Q: Which surface of the target does this nanobody cover?

A: A mostly helical patch on the bacterial transcriptional regulator ModE. Every structure and binding effect here is a model's prediction, not an experimental finding.

Q: The target sequence is MTRLTLRLDFAPGSRLGPGKVRLLEEIGRHGSISAAGRALGMSYRRAWLLVDEVNRSFRDPAVATQLGGPGGGGAALTDWGRTLVALYREVERAAAGAAAGPLRTLEAQLAPPVAPQVAPGGPEGAAPAAPPEPEA

The starting binder is QLQLVESGGGLVQPGGSLRLSCEASGFTVSKEIMYWYRQAPGKQRELVAFIMRRGSTIYADSVKGRFTISRDNAKNTVYLQMNSLRPEDTAIYYCAKLSSLGYDIEFYWGKGTPVTVSS

Here is the predicted structure of the unmutated complex.
């Protein structure tokens, strides 16, 4: 029900959030940056830039690409890439575990849902907002 | 099917040494990233060291210079040589691997071997 969203902000300025980690997981699953991007509803260019950022954030690259050009020849997680995902998910689970009691208290104090406002006299309401893209 | 069996734990005085073993079955250790974790009483499990498929090693800062991860591919076994042991190294030590082959990335854990460092 309540979703905990974590971004790790490292000195000197690298960031690791659910967007980058989800992309790494999908690359491991699909073997391709372009296929992983499609699974997440992001353009190839955005997916490639996020991979480039992750590959520059740590001492070892997280994603290795193969011959065939950008996104066309394949991609795989490196040993560091697989470990990075595992460590991020450990941080996420640990934080959620520690927060479970306080989160239940916050949830108990939530106001009842409020009906969406509809413009007076109009035949149509606003289109539903697209969900935000995951924080990179 | 898959099994990780740790051994070699015990009681040791500060400054002493122990060598932990993790015998694997159902898979080949040289084809996997192999990890050592530990969990002290009342604390969360923490990474100690891992060895990549190509043989490079990474250590937690708290153990760097004192612990060495290695493997013997012929015995399908991973080791943790622990030197200059300290009371804060007291924990249950777990061998682990990642279980993902096209699935979610999750750890598969051994049963653990207890290590106590005490005067």
């Amino acid at each position: 029900m309540t979703r905990l969203t974590l971004r790790l902000d490292f000195a000197p300025g690298s960031r690791l959030g659910p967007g980058k980690v989800r992309l790494l997981e999908e690359i491991g699953r699909h073997g391709s940056i372009s296929a992983a991007g499609r699974a997440l509803g992001m353009s190839y260019r955005r997916a490639w830039l996020l991979v480039d950022e992750v590959n520059r954030s740590f001492r070892d690259p997280a994603v290795a690409t193969q011959l065939g050009g950008p996104g066309g020849g394949g991609a795989a997680l490196t040993d560091w890439g697989r470990t990075l995902v595992a460590l991020y998910r450990e941080v996420e689970r640990a934080a959620a575990g520690a927060a479970a009691g306080p989160l239940r208290t916050l949830e108990a104090q939530l106001a009842p849902p409020v009906a969406p406002q509809v413009a007076p006299g109009g035949p149509e309401g606003a289109a539903p907002a697209a969900p935000p893209e995951p924080e990179a | 099917q898959l099994q990780l069996v740790e051994s070699g734990g015990g009681l040791v005085q500060p400054g002493g040494s122990l060598r932990l073993s993790c015998e694997a079955s159902g898979f080949t250790v040289s084809k996997e990233i192999m990890y050592w974790y530990r969990q002290a009483p009342g604390k969360q499990r923490e990474l100690v060291a891992f060895i990549m498929r190509r043989g490079s090693t990474i250590y937690a800062d708290s153990v760097k210079g004192r612990f060495t991860i290695s493997r013997d591919n012929a015995k399908n076994t991973v080791y943790l040589q622990m030197n200059s042991l300290r009371p804060e190294d007291t924990a249950i030590y777990y061998c682990a691997k990642l279980s993902s082959l096209g699935y979610d990335i999750e750890f598969y854990w051994g049963k653990g071997t207890p290590v106590t460092v005490s005067s």

With each chain numbered sequentially, not by an antibody scheme, what touches what?

A: The binder's CDR1 and CDR2 meet target D79, W80, R82 and T83, while CDR3 reaches target R29, R82, V85 and A86. The framework lies against target L87, E90 and A94.

Q: Would swapping the starting design for the M52F mutant improve binding?

A: Yes, a predicted improvement, and it carries forward. In CDR2, methionine rests against target D79, while phenylalanine also reaches target W80, where its ring may offer a broader nonpolar surface. Binder L101 and I105 also settle against target R82, which binder I33 leaves.

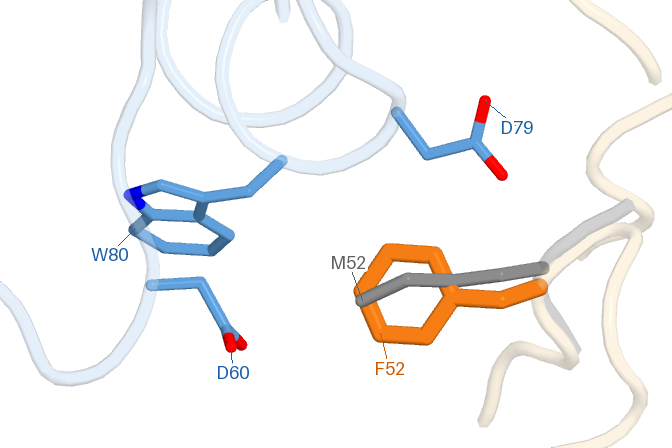
M52F, with the old side chain gray, the new one orange, and target D60, D79 and W80 blue. Throughout, dashed lines are the polar contacts of just the one model drawn; the discussion ignores those that don't recur across predictions.

Q: Say we engineer F52V+R53S into the binder. Gain, loss, or no real change?

A: A large predicted loss. Beforehand, F52 touches target D79 and W80, and its CDR2 neighbour R53 holds D79 through packing, a salt bridge and a backbone hydrogen bond. The mutant cannot be placed reliably on the target. Losing both ring and charge probably hurts, but their effects cannot be separated here.

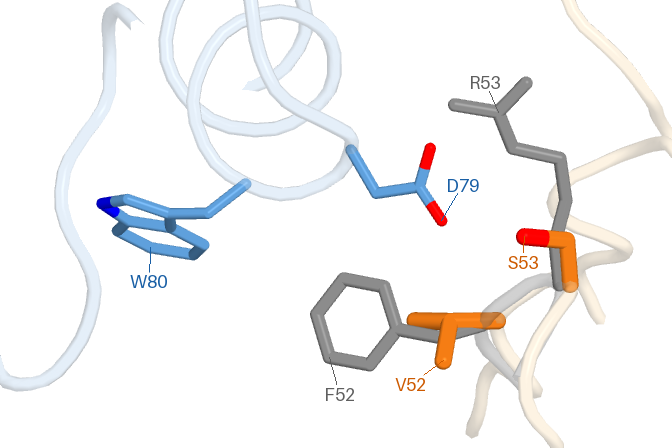
F52V+R53S overlaid on the earlier pose, with target D79 and W80.

Q: What is your best estimate: does G102P strengthen, weaken or preserve binding?

A: Weakens it sharply, by this prediction. The CDR3 glycine only grazes target G28 and R29, and no dependable bound arrangement emerges with proline. The loop may need a backbone shape that glycine allows and proline's ring forbids.

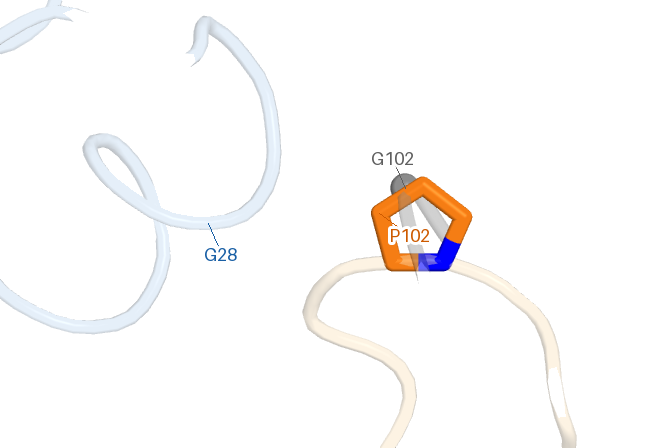
G102P beside target G28.

Q: Does L101D improve affinity for the target?

A: No, predicted affinity drops steeply. This CDR3 leucine leans on target R82, and the mutant's position is too uncertain to assign contacts. Aspartate might seem a natural partner for arginine, but arginine also has a hydrocarbon stem, which leucine may suit better here.

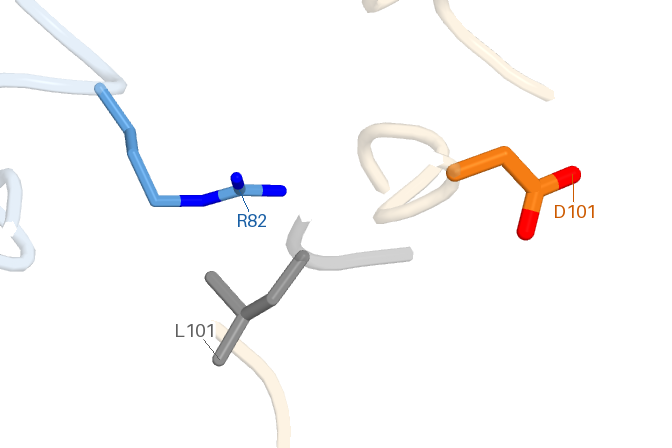
L101D overlaid on the earlier pose, with target R82.

Q: Would replacing the best design so far with the G102P+D104I mutant be an improvement?

A: No, a predicted setback. In CDR3, proline just brushes target G28, and isoleucine trades the aspartate's salt bridge with target R29 for a faint touch on target R82. Binder L101 and I105 both come off R82. The loss is milder than with G102P alone, which these contacts do not explain.

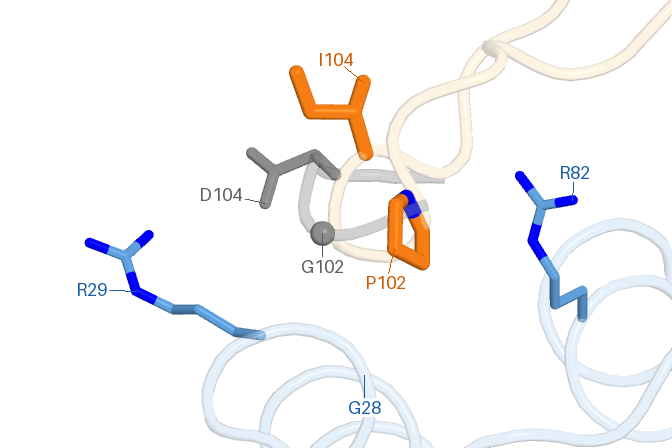
G102P+D104I with target G28, R29 and R82.

Q: Say we introduce R53G. Gain, loss, or no real change in binding?

A: A large computed loss. Glycine removes the CDR2 side chain that lies along target D79 and pairs with its negative charge, and the model finds no convincing placement. As a lone mutation, it suggests that this arginine is an anchor, though extra backbone flexibility could also hurt.

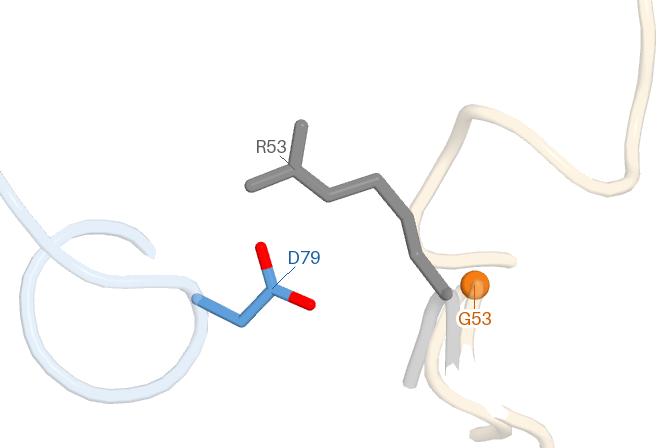
R53G overlaid on the earlier pose, with target D79.

Q: By your estimate, does F52R+S99Q strengthen, weaken or preserve binding?

A: It is expected to weaken it greatly. F52 starts against target D79 and W80, and S99 in CDR3 has a backbone hydrogen bond with target R82. The mutant gives no trustworthy contacts. Arginine may fit poorly beside W80, or glutamine may crowd the loop.

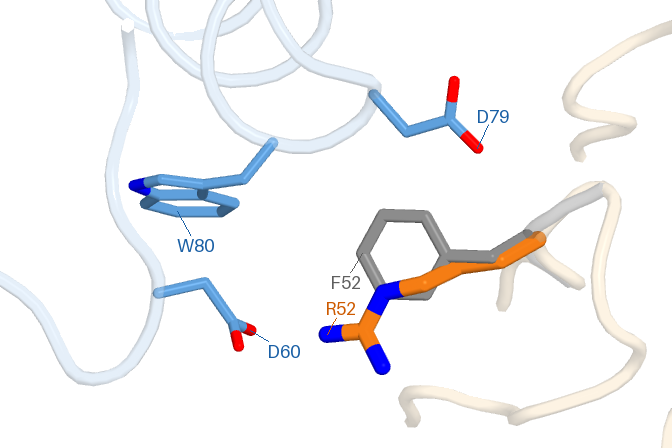
F52R overlaid on the earlier pose, with target D60, D79 and W80.

Q: Can you tell me whether I33V improves affinity?

A: Yes, predicted affinity improves, and I33V joins M52F in the best design so far. This CDR1 residue sits against target D79 before and after. Valine keeps the branched, nonpolar character with one carbon fewer, so it may fit more easily, but the contacts show no clear cause.

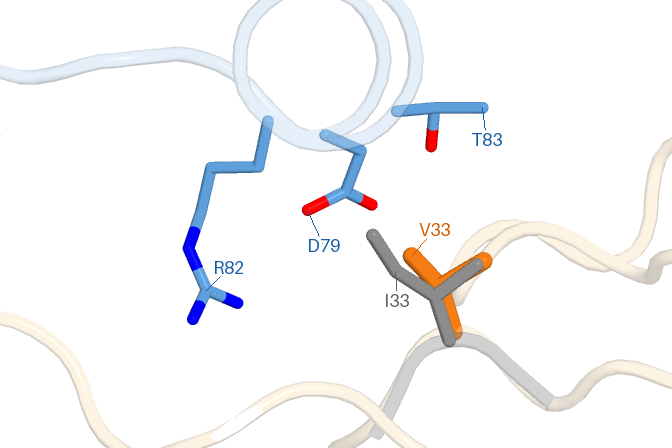
I33V with target D79, R82 and T83.

Q: Would adding G102P to this V33 design give us a better binder?

A: No, a major predicted setback. Proline skims target G28 and R29 much as glycine does, but the surrounding CDR3 contacts shift. Binder Y103 meets R29, while binder L101 and I105 lose target R82. The cost may therefore lie in how the loop presents those neighbours.

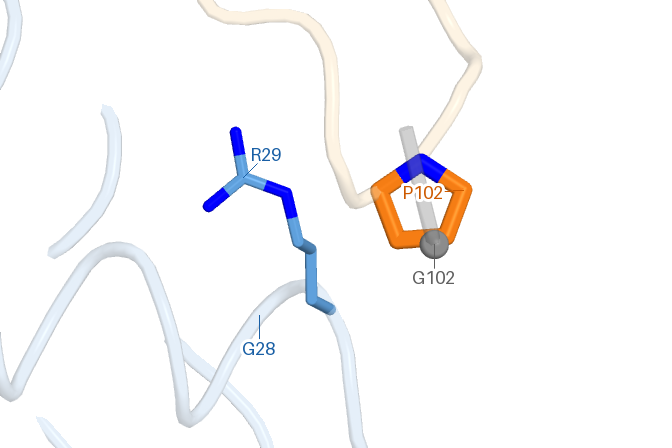
G102P with target G28 and R29.

Q: Suppose we build in F52I+S99Y. Gain, loss, or no real change?

A: A heavy loss in the model. The mutations replace the CDR2 ring touching target D79 and W80 and the small CDR3 residue hydrogen-bonded through the backbone to target R82. No reliable complex emerges. Isoleucine's branching near the backbone or tyrosine's bulk could be responsible.

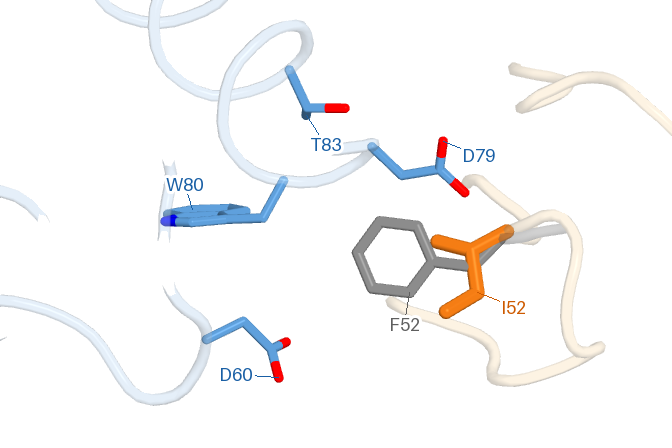
F52I overlaid on the earlier pose, with target D60, D79, W80 and T83.

Q: Do you expect F52Y+R54F to strengthen, weaken or preserve binding?

A: Weaken, by this prediction. Tyrosine keeps the contacts with target D79 and W80, and binder I105 gains target A86. However, R54 in CDR2 gives up a salt bridge with target D60, and phenylalanine finds no lasting partner. That lost charge pair is a plausible cause, though tyrosine's hydroxyl could contribute.

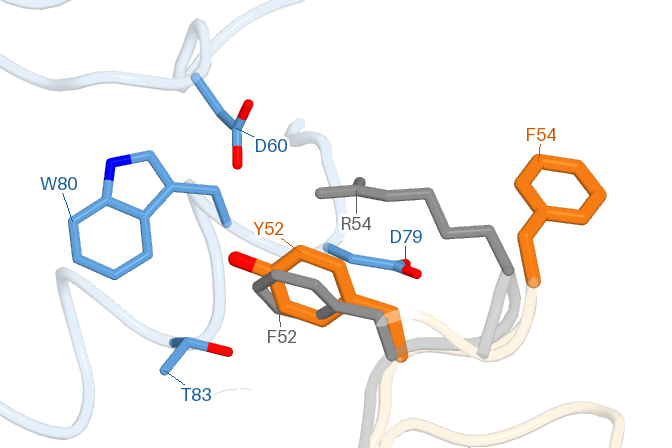
F52Y+R54F with target D60, D79, W80 and T83.

Q: Does F52N improve this binder's affinity?

A: No, computed affinity falls a long way. Asparagine still touches target D79 but no longer reaches W80, and binder framework residue Q44 loses target A94. Since the starting methionine also lacks the W80 contact, the trouble may be that asparagine is too short and polar for this spot.

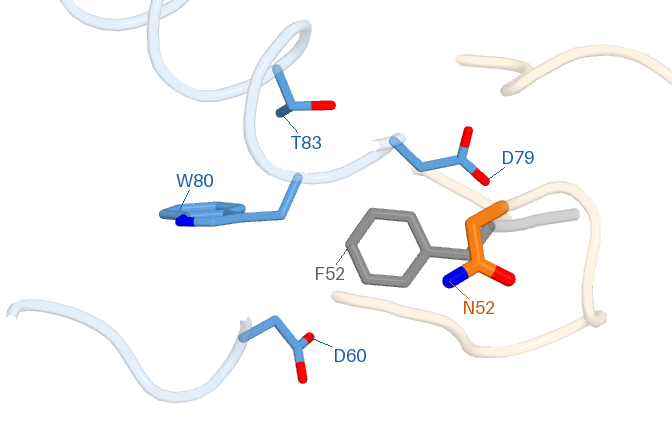
F52N with target D60, D79, W80 and T83.

Q: Would swapping the best design so far for the F52M+Y103S mutant improve binding?

A: Yes, a predicted improvement, and both mutations carry forward alongside I33V. Back at methionine, position 52 keeps target D79 and loses W80, while binder F50 picks up W80 and binder L47 gains target L87. Neither tyrosine nor serine at CDR3 position 103 holds a steady target contact. This mutant alone cannot show which mutation helps.

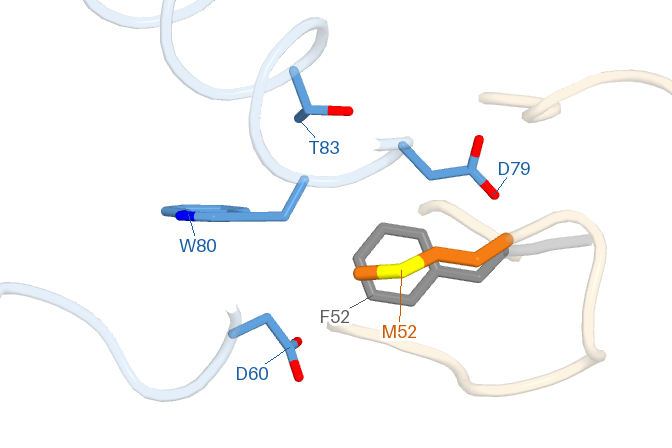
F52M with target D60, D79, W80 and T83.

Q: Say we put D104V into that design. Gain, loss, or no real change?

A: No real change is predicted, so D104 stays. The CDR3 salt bridge with target R29 disappears, valine makes no persistent contact, and binder L47 leaves target L87. The bridge seems to add little, perhaps because water competes for its charges.

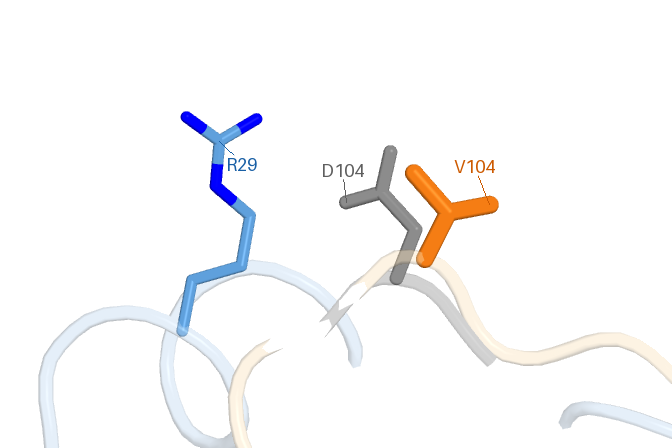
D104V with target R29.

Q: What is your estimate for G102P with serine now next door: stronger, weaker or preserved binding?

A: Much weaker, as modelled. Glycine's light touch on target G28 and R29 gives way to a proline with no stable contact. Binder S103 meets R29, and binder L101 again loses target R82. A smaller neighbour apparently does not make the loop tolerate proline.

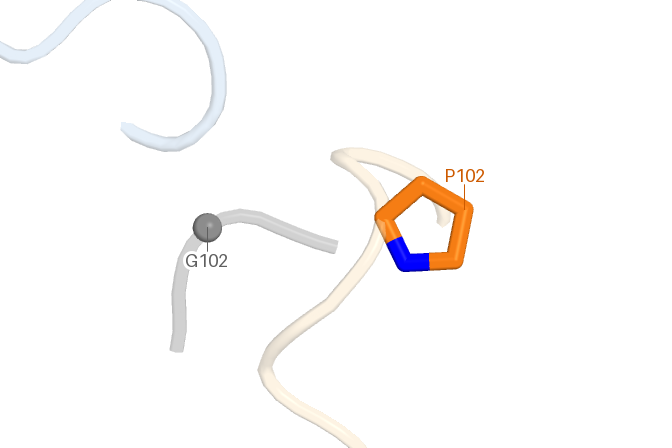
G102P, with the old binder overlaid on the new pose.

Q: Does M52F improve affinity in the design carrying V33 and S103?

A: No, predicted affinity is steady, so M52 stays. Phenylalanine adds target W80 to the D79 contact, and binder R54 forms a salt bridge with target D60. Binder F50 loses W80, though, and binder L47 loses target L87, so the changes may cancel. The tie suggests that Y103S supplies the gain in F52M+Y103S, for reasons its contacts leave open.

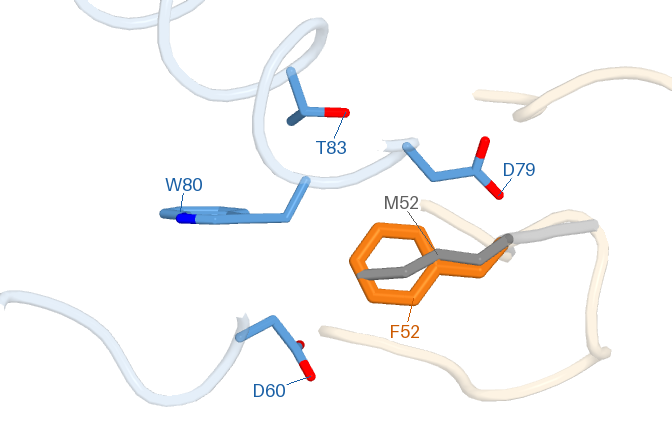
M52F with target D60, D79, W80 and T83.

Q: Which design comes out best overall?

A: The one that differs from the start by I33V+Y103S. It is predicted to bind far better than the starting design, with moderate confidence in the modelled interface. Its sequence is QLQLVESGGGLVQPGGSLRLSCEASGFTVSKEVMYWYRQAPGKQRELVAFIMRRGSTIYADSVKGRFTISRDNAKNTVYLQMNSLRPEDTAIYYCAKLSSLGSDIEFYWGKGTPVTVSS

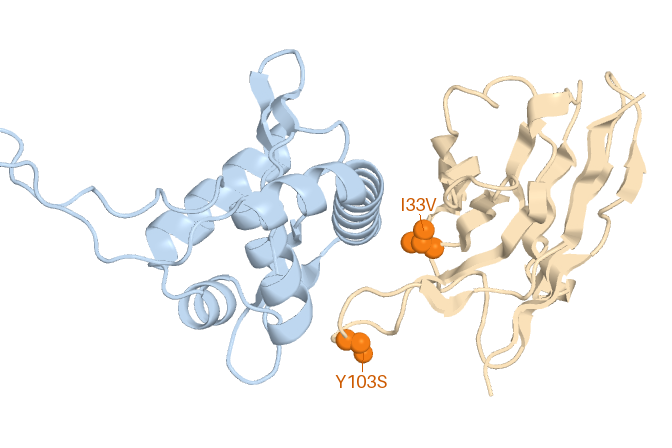
The whole final complex, with the target pale blue, the binder pale orange, and the I33V and Y103S side chains as orange spheres.

Q: What does this target want from a binder?

A: The predictions favor a close fit along the target helix running from D79 to A94. Target D79 takes a positive partner, binder R53, with nonpolar side chains alongside: valine over isoleucine at 33, and methionine or phenylalanine at 52, where the ring's advantage depends on the rest of the sequence. Target R82 takes packing from binder L98, L101 and I105, plus a backbone hydrogen bond with S99. Binder Y35 and Y37 hydrogen-bond to target T83 and E90, though no mutant tests them.

In the binder's CDR3, the predictions favor glycine at 102 and probably serine over tyrosine at 103, while the charge at 104 looks dispensable. They argue against proline at 102, aspartate at 101, asparagine at 52 and removing the arginine at 53. Enlarging S99 or replacing R54 also calls for caution, although those mutations appear only together with changes at 52.